# Minibinder replacements against a Thiothrix lacustris HPt domain

The binder covers a largely helical surface of an HPt domain-containing protein from Thiothrix lacustris, where a hydrophobic stretch lies beside a cluster of basic side chains. Structures and outcomes here are computed rather than measured, with each variant judged by how a prediction rates its interface.

Target sequence: MSNKMFAAMGAVAMQIGEKETIELFQFALPIVIERQHALEQHLRAKEWAEFKQFAHKSIGSVRIYGSERLEVLLRQAHDIDNDGVDLLAYQQELSKEFEAVIDGIREWLAAH

Starting binder, 75 residues: MKEEILKELEKLIEALKKHIENLNEDNVDDVIKAYPESLKELRDGNPADKVDDVLIILKFLYWKARHLYKKIKAQ

Co-folded model of the target and the binder:
């Protein structure tokens, strides 16, 4: 987990309180896991309209976890079906950043 | 000025609490309209698919407003 992601989760706790952050992250964790799964399924199946819509609606909640890279990747979904897009590289980056958020939430919860 | 801020935060906190408690597939689009800046990415799409994302954001806003209220009141 990057120092940036851990700092972002500490910033959530400073904004809303430690106990409330625990409750929020426990509520959110299964949702983030399910969202990664759904997005990756749409991407593998080349269901572009569904992929774009699910990516776009995820941006608001993803912003809370403080992954700037994941937010950029979700905004890039708008262009996913353009010629020249390296789908393998995009999918690898998307999976990596989702896993970083999930691991960050788990680590933060374990430490608090 | 402080009293005015606290009154506005009280109104916001109470509205958020009610929206969180009552959120469902039938009212989620109306709730989104009540928080247009915070929930703008969720305007489109199937109501059943939005409830969880709306809940995450509303819970964050609710606890943030409560935390801010306590900070201002303690000053």
């Amino acid at each position: 987990m990057s120092n940036k992601m851990f700092a972002a989760m500490g910033a959530v706790a400073m904004q809303i309180g430690e106990k409330e952050t625990i409750e929020l992250f426990q509520f959110a964790l299964p949702i983030v896991i399910e969202r990664q799964h759904a997005l990756e399924q749409h991407l593998r199946a080349k269901e572009w309209a569904e992929f774009k819509q699910f990516a776009h609606k995820s941006i608001g909640s993803v912003r809370i976890y403080g992954s700037e890279r994941l937010e950029v990747l979700l905004r890039q979904a708008h262009d996913i079906d353009n010629d020249g897009v390296d789908l393998l590289a995009y999918q690898q980056e998307l999976s990596k950043e989702f896993e970083a958020v999930i691991d960050g939430i788990r680590e933060w919860l374990a430490a608090h | 000025m402080k009293e005015e801020i606290l009154k506005e935060l009280e109104k916001l906190i109470e509205a958020l609490k009610k929206h969180i408690e009552n959120l469902n597939e039938d009212n989620v689009d109306d709730v989104i309209k009540a928080y247009p800046e915070s929930l703008k990415e969720l305007r489109d799409g199937n109501p059943a698919d939005k409830v969880d994302d709306v809940l995450i954001i509303l819970k964050f806003l609710y606890w943030k407003a409560r935390h801010l209220y306590k900070k201002i009141k303690a000053q």

The binder's third helix lays Leu55, Ile56, Lys59, Phe60 and Trp63 across a patch that includes target Ile16, Leu24, Phe27, Ile31 and Ile64. Binder Asp53 pairs with target Arg35, and Glu41, in the preceding loop, pairs with target Arg63 and Arg75. Every replacement is in the binder, and each variant is made from and compared with the running best, initially the starting design.

## Asp49→Trp + Ile56→Trp + Lys64→Asn

This variant ranks far lower, and the prediction cannot place it reliably. In the starting design, Asp49 makes a backbone hydrogen bond to target Lys57, Ile56 rests on target Phe27, Ala28 and Ile31, and Lys64 hydrogen-bonds to target Gln15. Tryptophan may be too bulky for the space at 56, though any of the replacements could be responsible.

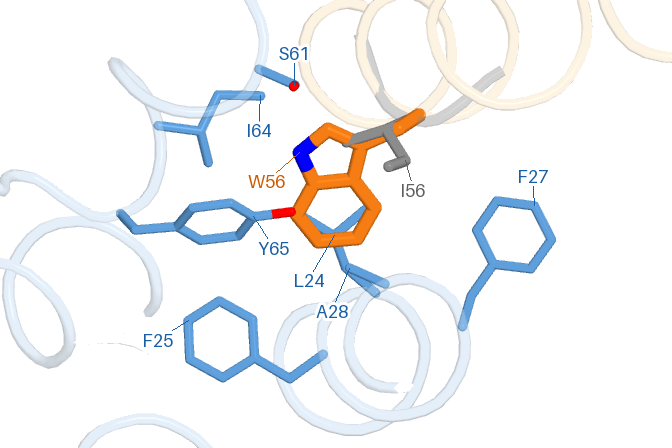
Ile56→Trp overlaid on the earlier pose near target Phe27, Ala28 and Ser61, with the old side chain gray, the new one orange and target residues blue. Here and below, any dashes link polar atoms that lie close in one sampled model; the text follows the consensus of the predictions, so the two can differ.

## Leu42→His + Ile57→Ala + Lys64→Ile

The result scores far below the starting design, again with an uncertain binding position. Leu42 normally lies against target Lys57, and Ile57 covers target Gly60 and Ser61. Alanine would leave much of that cover missing, while isoleucine at 64 cannot hydrogen-bond to target Gln15 through its side chain.

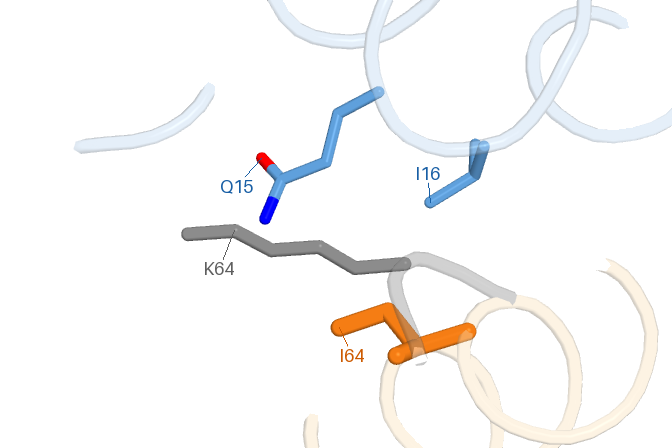
Lys64→Ile with target Gln15 and Ile16.

## Glu41→His + Leu55→Phe + Phe60→Met

These replacements come out far behind and yield no dependable pose. Histidine removes the negative charge facing target Arg63 and Arg75, and phenylalanine adds bulk against target Phe27. Methionine puts a flexible chain where a ring sat among target Ile16, Leu24 and Ile64. Their effects cannot be separated.

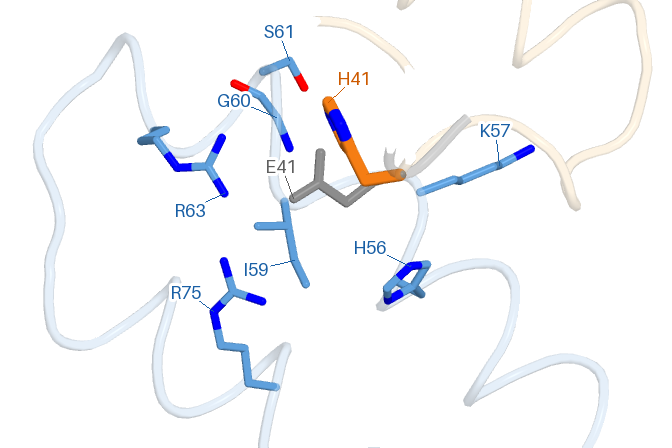
Glu41→His overlaid on the earlier pose, with target His56, Ile59, Arg63 and Arg75.

## Asp53→Lys + Ile57→Asn + Lys64→Val

The variant ranks far worse. It docks differently: Lys53 and Asn57 have no persistent target contact, and Val64 meets target Phe27 instead of Gln15. Asp53 had a salt bridge to target Arg35 and a hydrogen bond to Ser61, so reversing its charge plausibly helps dislodge the helix.

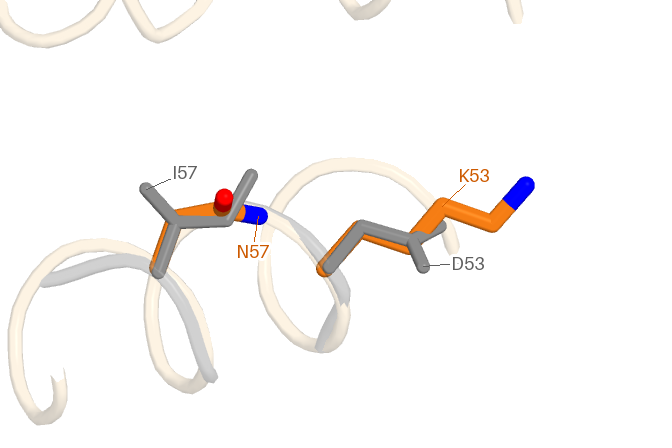
Asp53→Lys and Ile57→Asn, with the old binder overlaid on the new pose and no target residue near enough to draw.

## Leu42→Gln + Asp49→Glu + Asp52→Ser

This combination ranks about level with the starting design and is not kept. Gln42 trades packing against target Lys57 for a hydrogen bond to its backbone. Glu49 retains its backbone bond, adds a salt bridge to that lysine and reaches target Phe54, while Ser52 still touches target Ile31. The added contacts bring no net predicted gain.

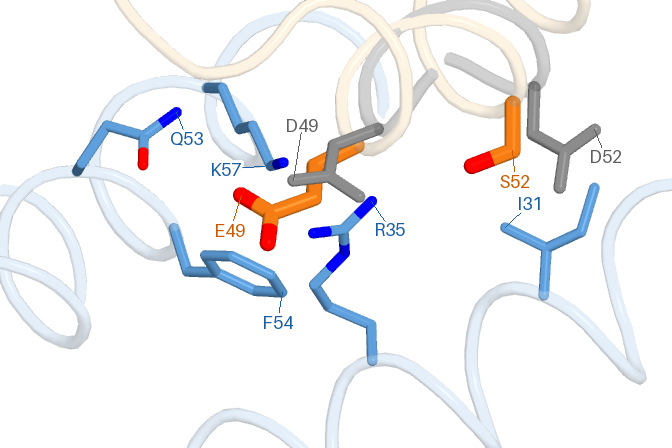
Asp49→Glu and Asp52→Ser with target Ile31, Phe54 and Lys57.

## Asp44→Glu + Asp49→Asn

The pair comes out ahead and becomes the running best. Position 44, in the loop, has no lasting target contact before or after, and Asn49 makes the same backbone bond to target Lys57 as aspartate. The contacts do not explain the gain.

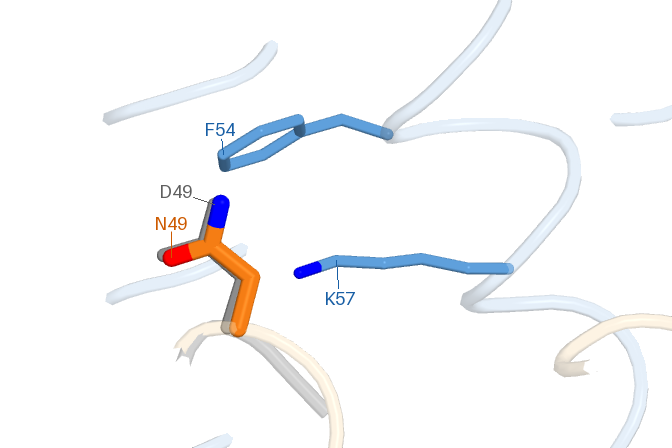
Asp49→Asn with target Phe54 and Lys57.

## Asn46→Leu + Asn49→Gln + Ile57→Val

This variant ranks lower. Position 46 only grazes target Gln53 either way, and Gln49 keeps the backbone bond while reaching target Phe54. The shorter Val57 hardly meets target Gly60 and Ser61, which may be the cost. Elsewhere, Lys64 loses its hydrogen bond to target Gln15 and Asp53 regains one to target Ser61.

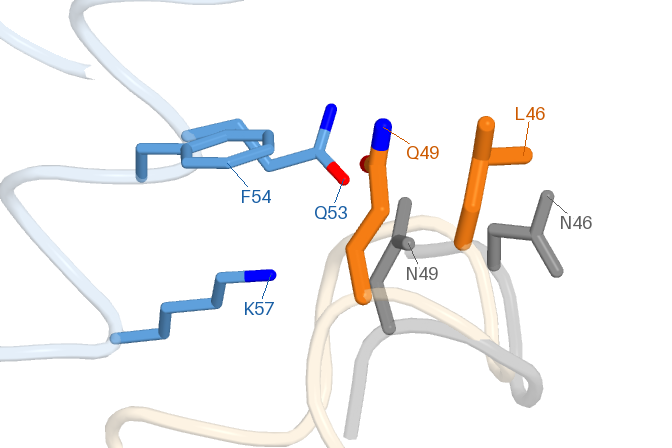
Asn49→Gln and Asn46→Leu with target Gln53, Phe54 and Lys57.

## Asp26→Asn + Asn49→Asp + Trp63→Phe

The prediction ranks this set higher, making it the running best. Phe63 stays against target Ile16, Glu20 and Glu23 but lacks tryptophan's contact with Leu24, so a smaller ring seems sufficient. Position 49 returns to aspartate with its backbone bond intact, and Asp53 hydrogen-bonds to target Ser61. Asn26 has no steady contact, and no replacement can be credited alone.

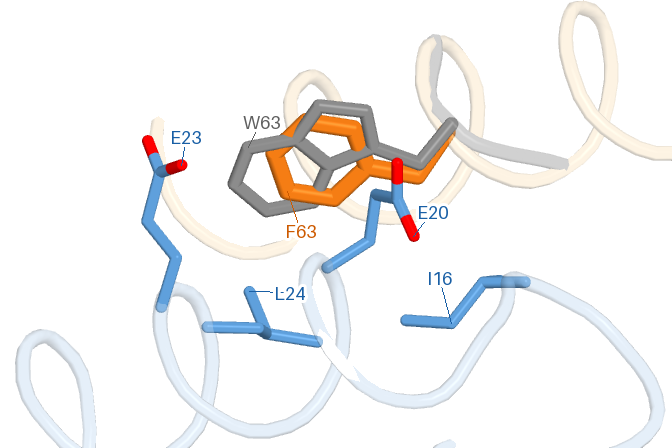
Trp63→Phe with target Ile16, Glu20, Glu23 and Leu24.

## Glu41→Tyr + Leu42→Ile + Phe63→Tyr

The ranking is essentially unchanged, and the running best stays. Tyr41 replaces the salt bridges to target Arg63 and Arg75 with packing and hydrogen bonds, suggesting that charge is not the only way to engage them. Ile42 still rests on target Lys57, and Tyr63 hydrogen-bonds to target Glu23. Asp53 gives up its bond to target Ser61 and gains a salt bridge to Lys57.

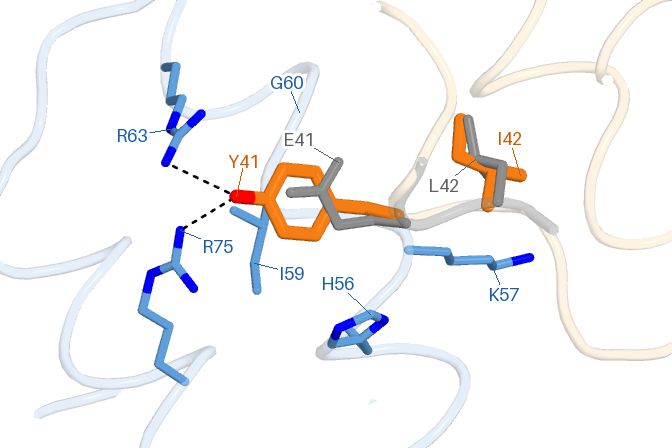
Glu41→Tyr and Leu42→Ile with target His56, Lys57, Arg63 and Arg75.

## His19→Tyr + Lys40→Glu + His67→Phe

This variant scores far below the running best. Positions 19 and 40 make no steady target contact in either form. Phe67 lies along target Met14 through Gly17 but cannot supply histidine's hydrogen bond to the Met14 backbone. Binder Asp52 also ends up near the like-charged target Glu34. Either change could contribute.

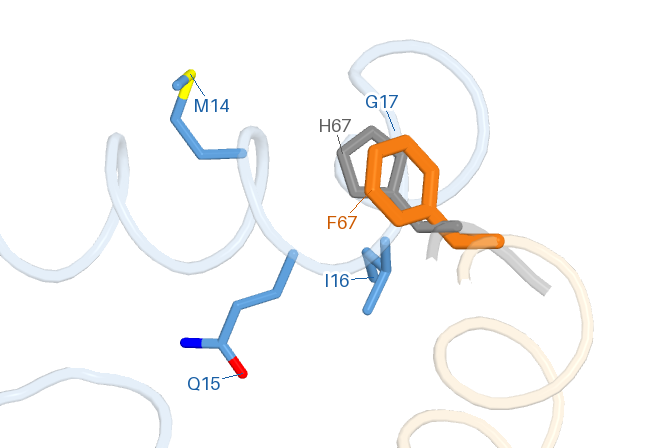
His67→Phe with target Met14, Gln15, Ile16 and Gly17.

## Asp53→Asn + Phe60→His

The pair falls far behind, and its placement on the target is unreliable. Asparagine cannot form the salt bridge to target Arg35, and histidine brings a polar ring into the hydrophobic site formed by target Ile16, Leu24 and Ile64. Both are plausible liabilities.

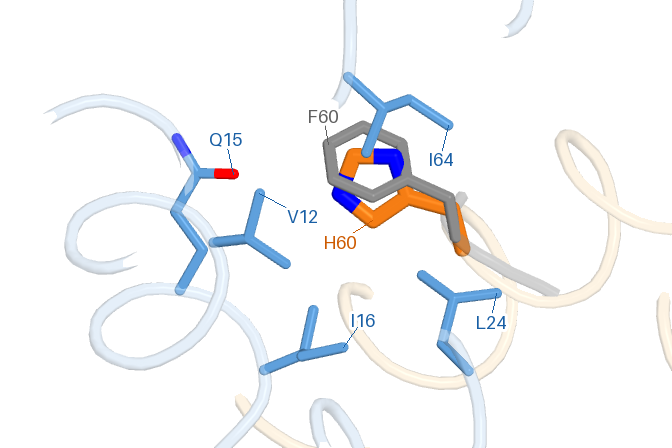
Phe60→His with target Ile16, Leu24 and Ile64.

## Glu41→Gly + Ile57→Tyr + His67→Arg

The variant ranks far lower. Gly41 gives up glutamate's contacts, including the target arginines. Tyr57 hydrogen-bonds to the target Gly60 backbone and leans on target Ile64, which Phe60 no longer touches, hinting at crowding. Arg67 meets target Ile16 and Gly17 without the bond to Met14.

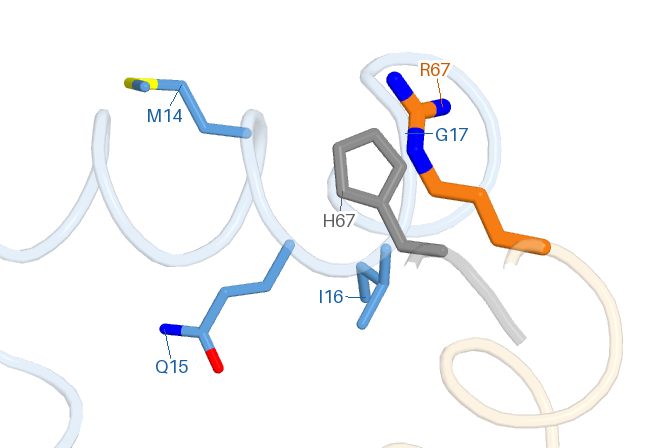
His67→Arg with target Met14, Gln15, Ile16 and Gly17.

## Asp53→Asn + Tyr62→Phe + His67→Arg

These replacements rank far worse. Asn53 bonds to the target Lys57 backbone instead of Arg35 and Ser61, and binder Asp52 again approaches target Glu34. Position 62 has no steady contact. Arg67 keeps the hydrogen bond to target Met14 this time, so that bond alone does not preserve the ranking, and the lost salt bridge is a likely contributor.

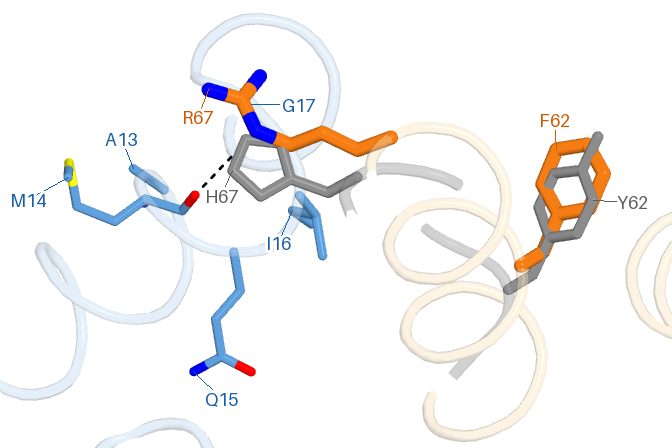
His67→Arg and Tyr62→Phe with target Met14, Gln15, Ile16 and Gly17.

## Lys18→Glu + Leu23→Ala + Asn27→Thr

This set scores above the running best and takes its place. The positions lie in the first helix, the following loop and the second helix, and none holds a target contact before or after. An effect on the binder's own fold or charge is possible, but the contacts offer no explanation.

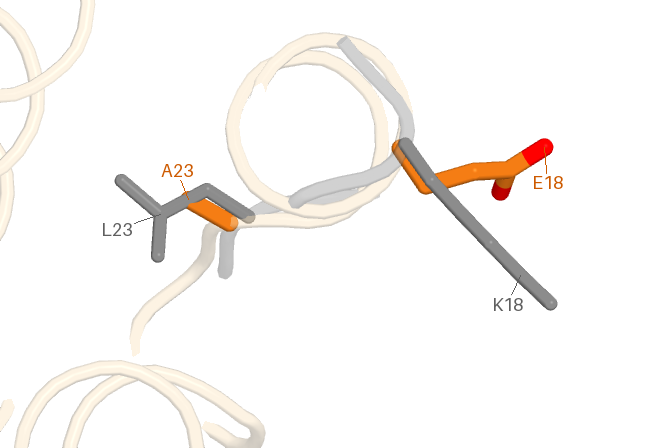
Lys18→Glu and Leu23→Ala, with no target residue near enough to draw.

## Asp53→Glu + Ile57→Leu

The pair comes out behind. Glu53 keeps the salt bridge to target Arg35 and the bond to Ser61, and adds packing on target Lys57 and Ser58. Leu57 still covers target Gly60 and Ser61. With no contact lost, the cause is unclear, though side-chain length and branching may matter this close to the target helix.

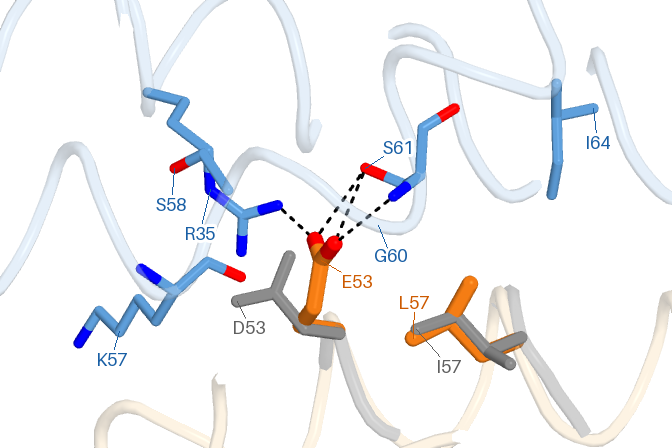
Asp53→Glu and Ile57→Leu with target Arg35, Lys57, Gly60 and Ser61.

## Glu41→Leu + Asp49→Asn + Ile57→Leu

The prediction puts this variant far behind. Leu41 touches target Ile59 and makes a backbone bond to His56, but loses the salt bridge to Arg63. Leu57 shifts from target Ser61 toward Ile64. Asn49 keeps its backbone bond and appeared in an earlier gain, so suspicion falls more on the leucines.

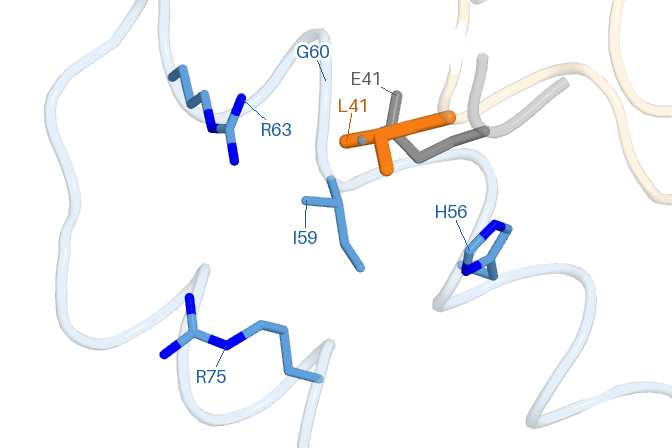
Glu41→Leu with target His56, Ile59, Arg63 and Arg75.

## Leu55→Phe + Lys59→Arg + Phe63→Leu

This variant ranks far below the running best. Phe55 still meets target Phe27, but Arg59 leaves that ring for target Leu24. Leu63 keeps target Ile16 and Glu20 and loses Glu23. Disturbed packing around target Phe27 and the loss of the ring at 63 are both possible causes.

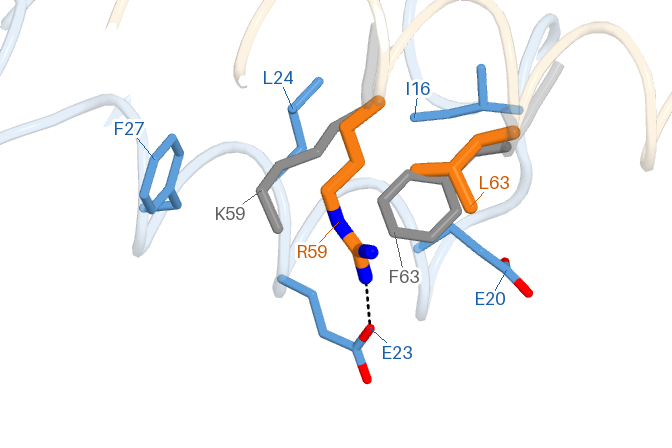
Phe63→Leu and Lys59→Arg with target Ile16, Glu20, Glu23, Leu24 and Phe27.

## The final design and what the target wants

The overall best carries Lys18→Glu + Leu23→Ala + Asp26→Asn + Asn27→Thr + Asp44→Glu + Trp63→Phe. It ranks far higher than the start, with a confidently predicted interface, although Phe63 is the only changed residue in steady contact with the target.

Final sequence: MKEEILKELEKLIEALKEHIENANENTVDDVIKAYPESLKELREGNPADKVDDVLIILKFLYFKARHLYKKIKAQ

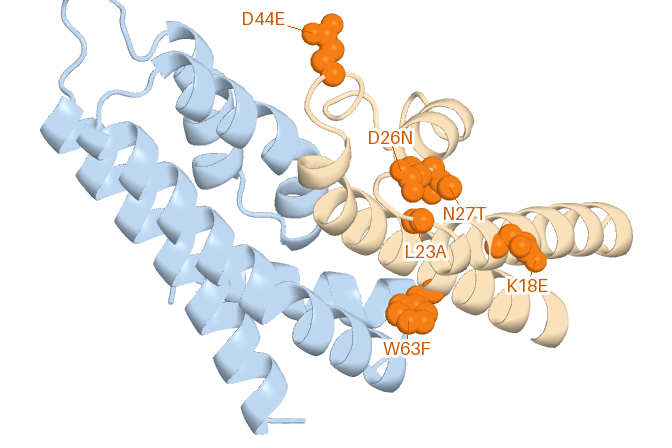
The final complex, with the target pale blue, the binder pale orange and side chains that differ from the start as orange spheres.

The predictions favor a third helix that fits the hydrophobic patch closely: Leu55, Ile56 and Lys59 around target Phe27, Ile57 over target Gly60 and Ser61, and Phe60 among target Ile16, Leu24 and Ile64. Position 63 suits an aromatic ring, with phenylalanine in the best design and tyrosine apparently tolerated.

Around that core, they favor Asp53 facing target Arg35 and Ser61, His67 at the target Met14 backbone, and a residue at 41 that can engage target Arg63, such as glutamate or tyrosine. Positions 42 and 52 appear more forgiving, as does 49, whose backbone bond survives with aspartate, asparagine, glutamate or glutamine.

The changes to avoid, as predicted, are removing or reversing the charge at 53, reshaping Ile57, adding bulk at 55 or 56, and replacing Phe60 or His67. Variants replacing Lys64 also rank far lower, although it has no steady contact in the final model. Because replacements were always tried together, these preferences remain inferences, and extra contacts alone do not foretell a better ranking.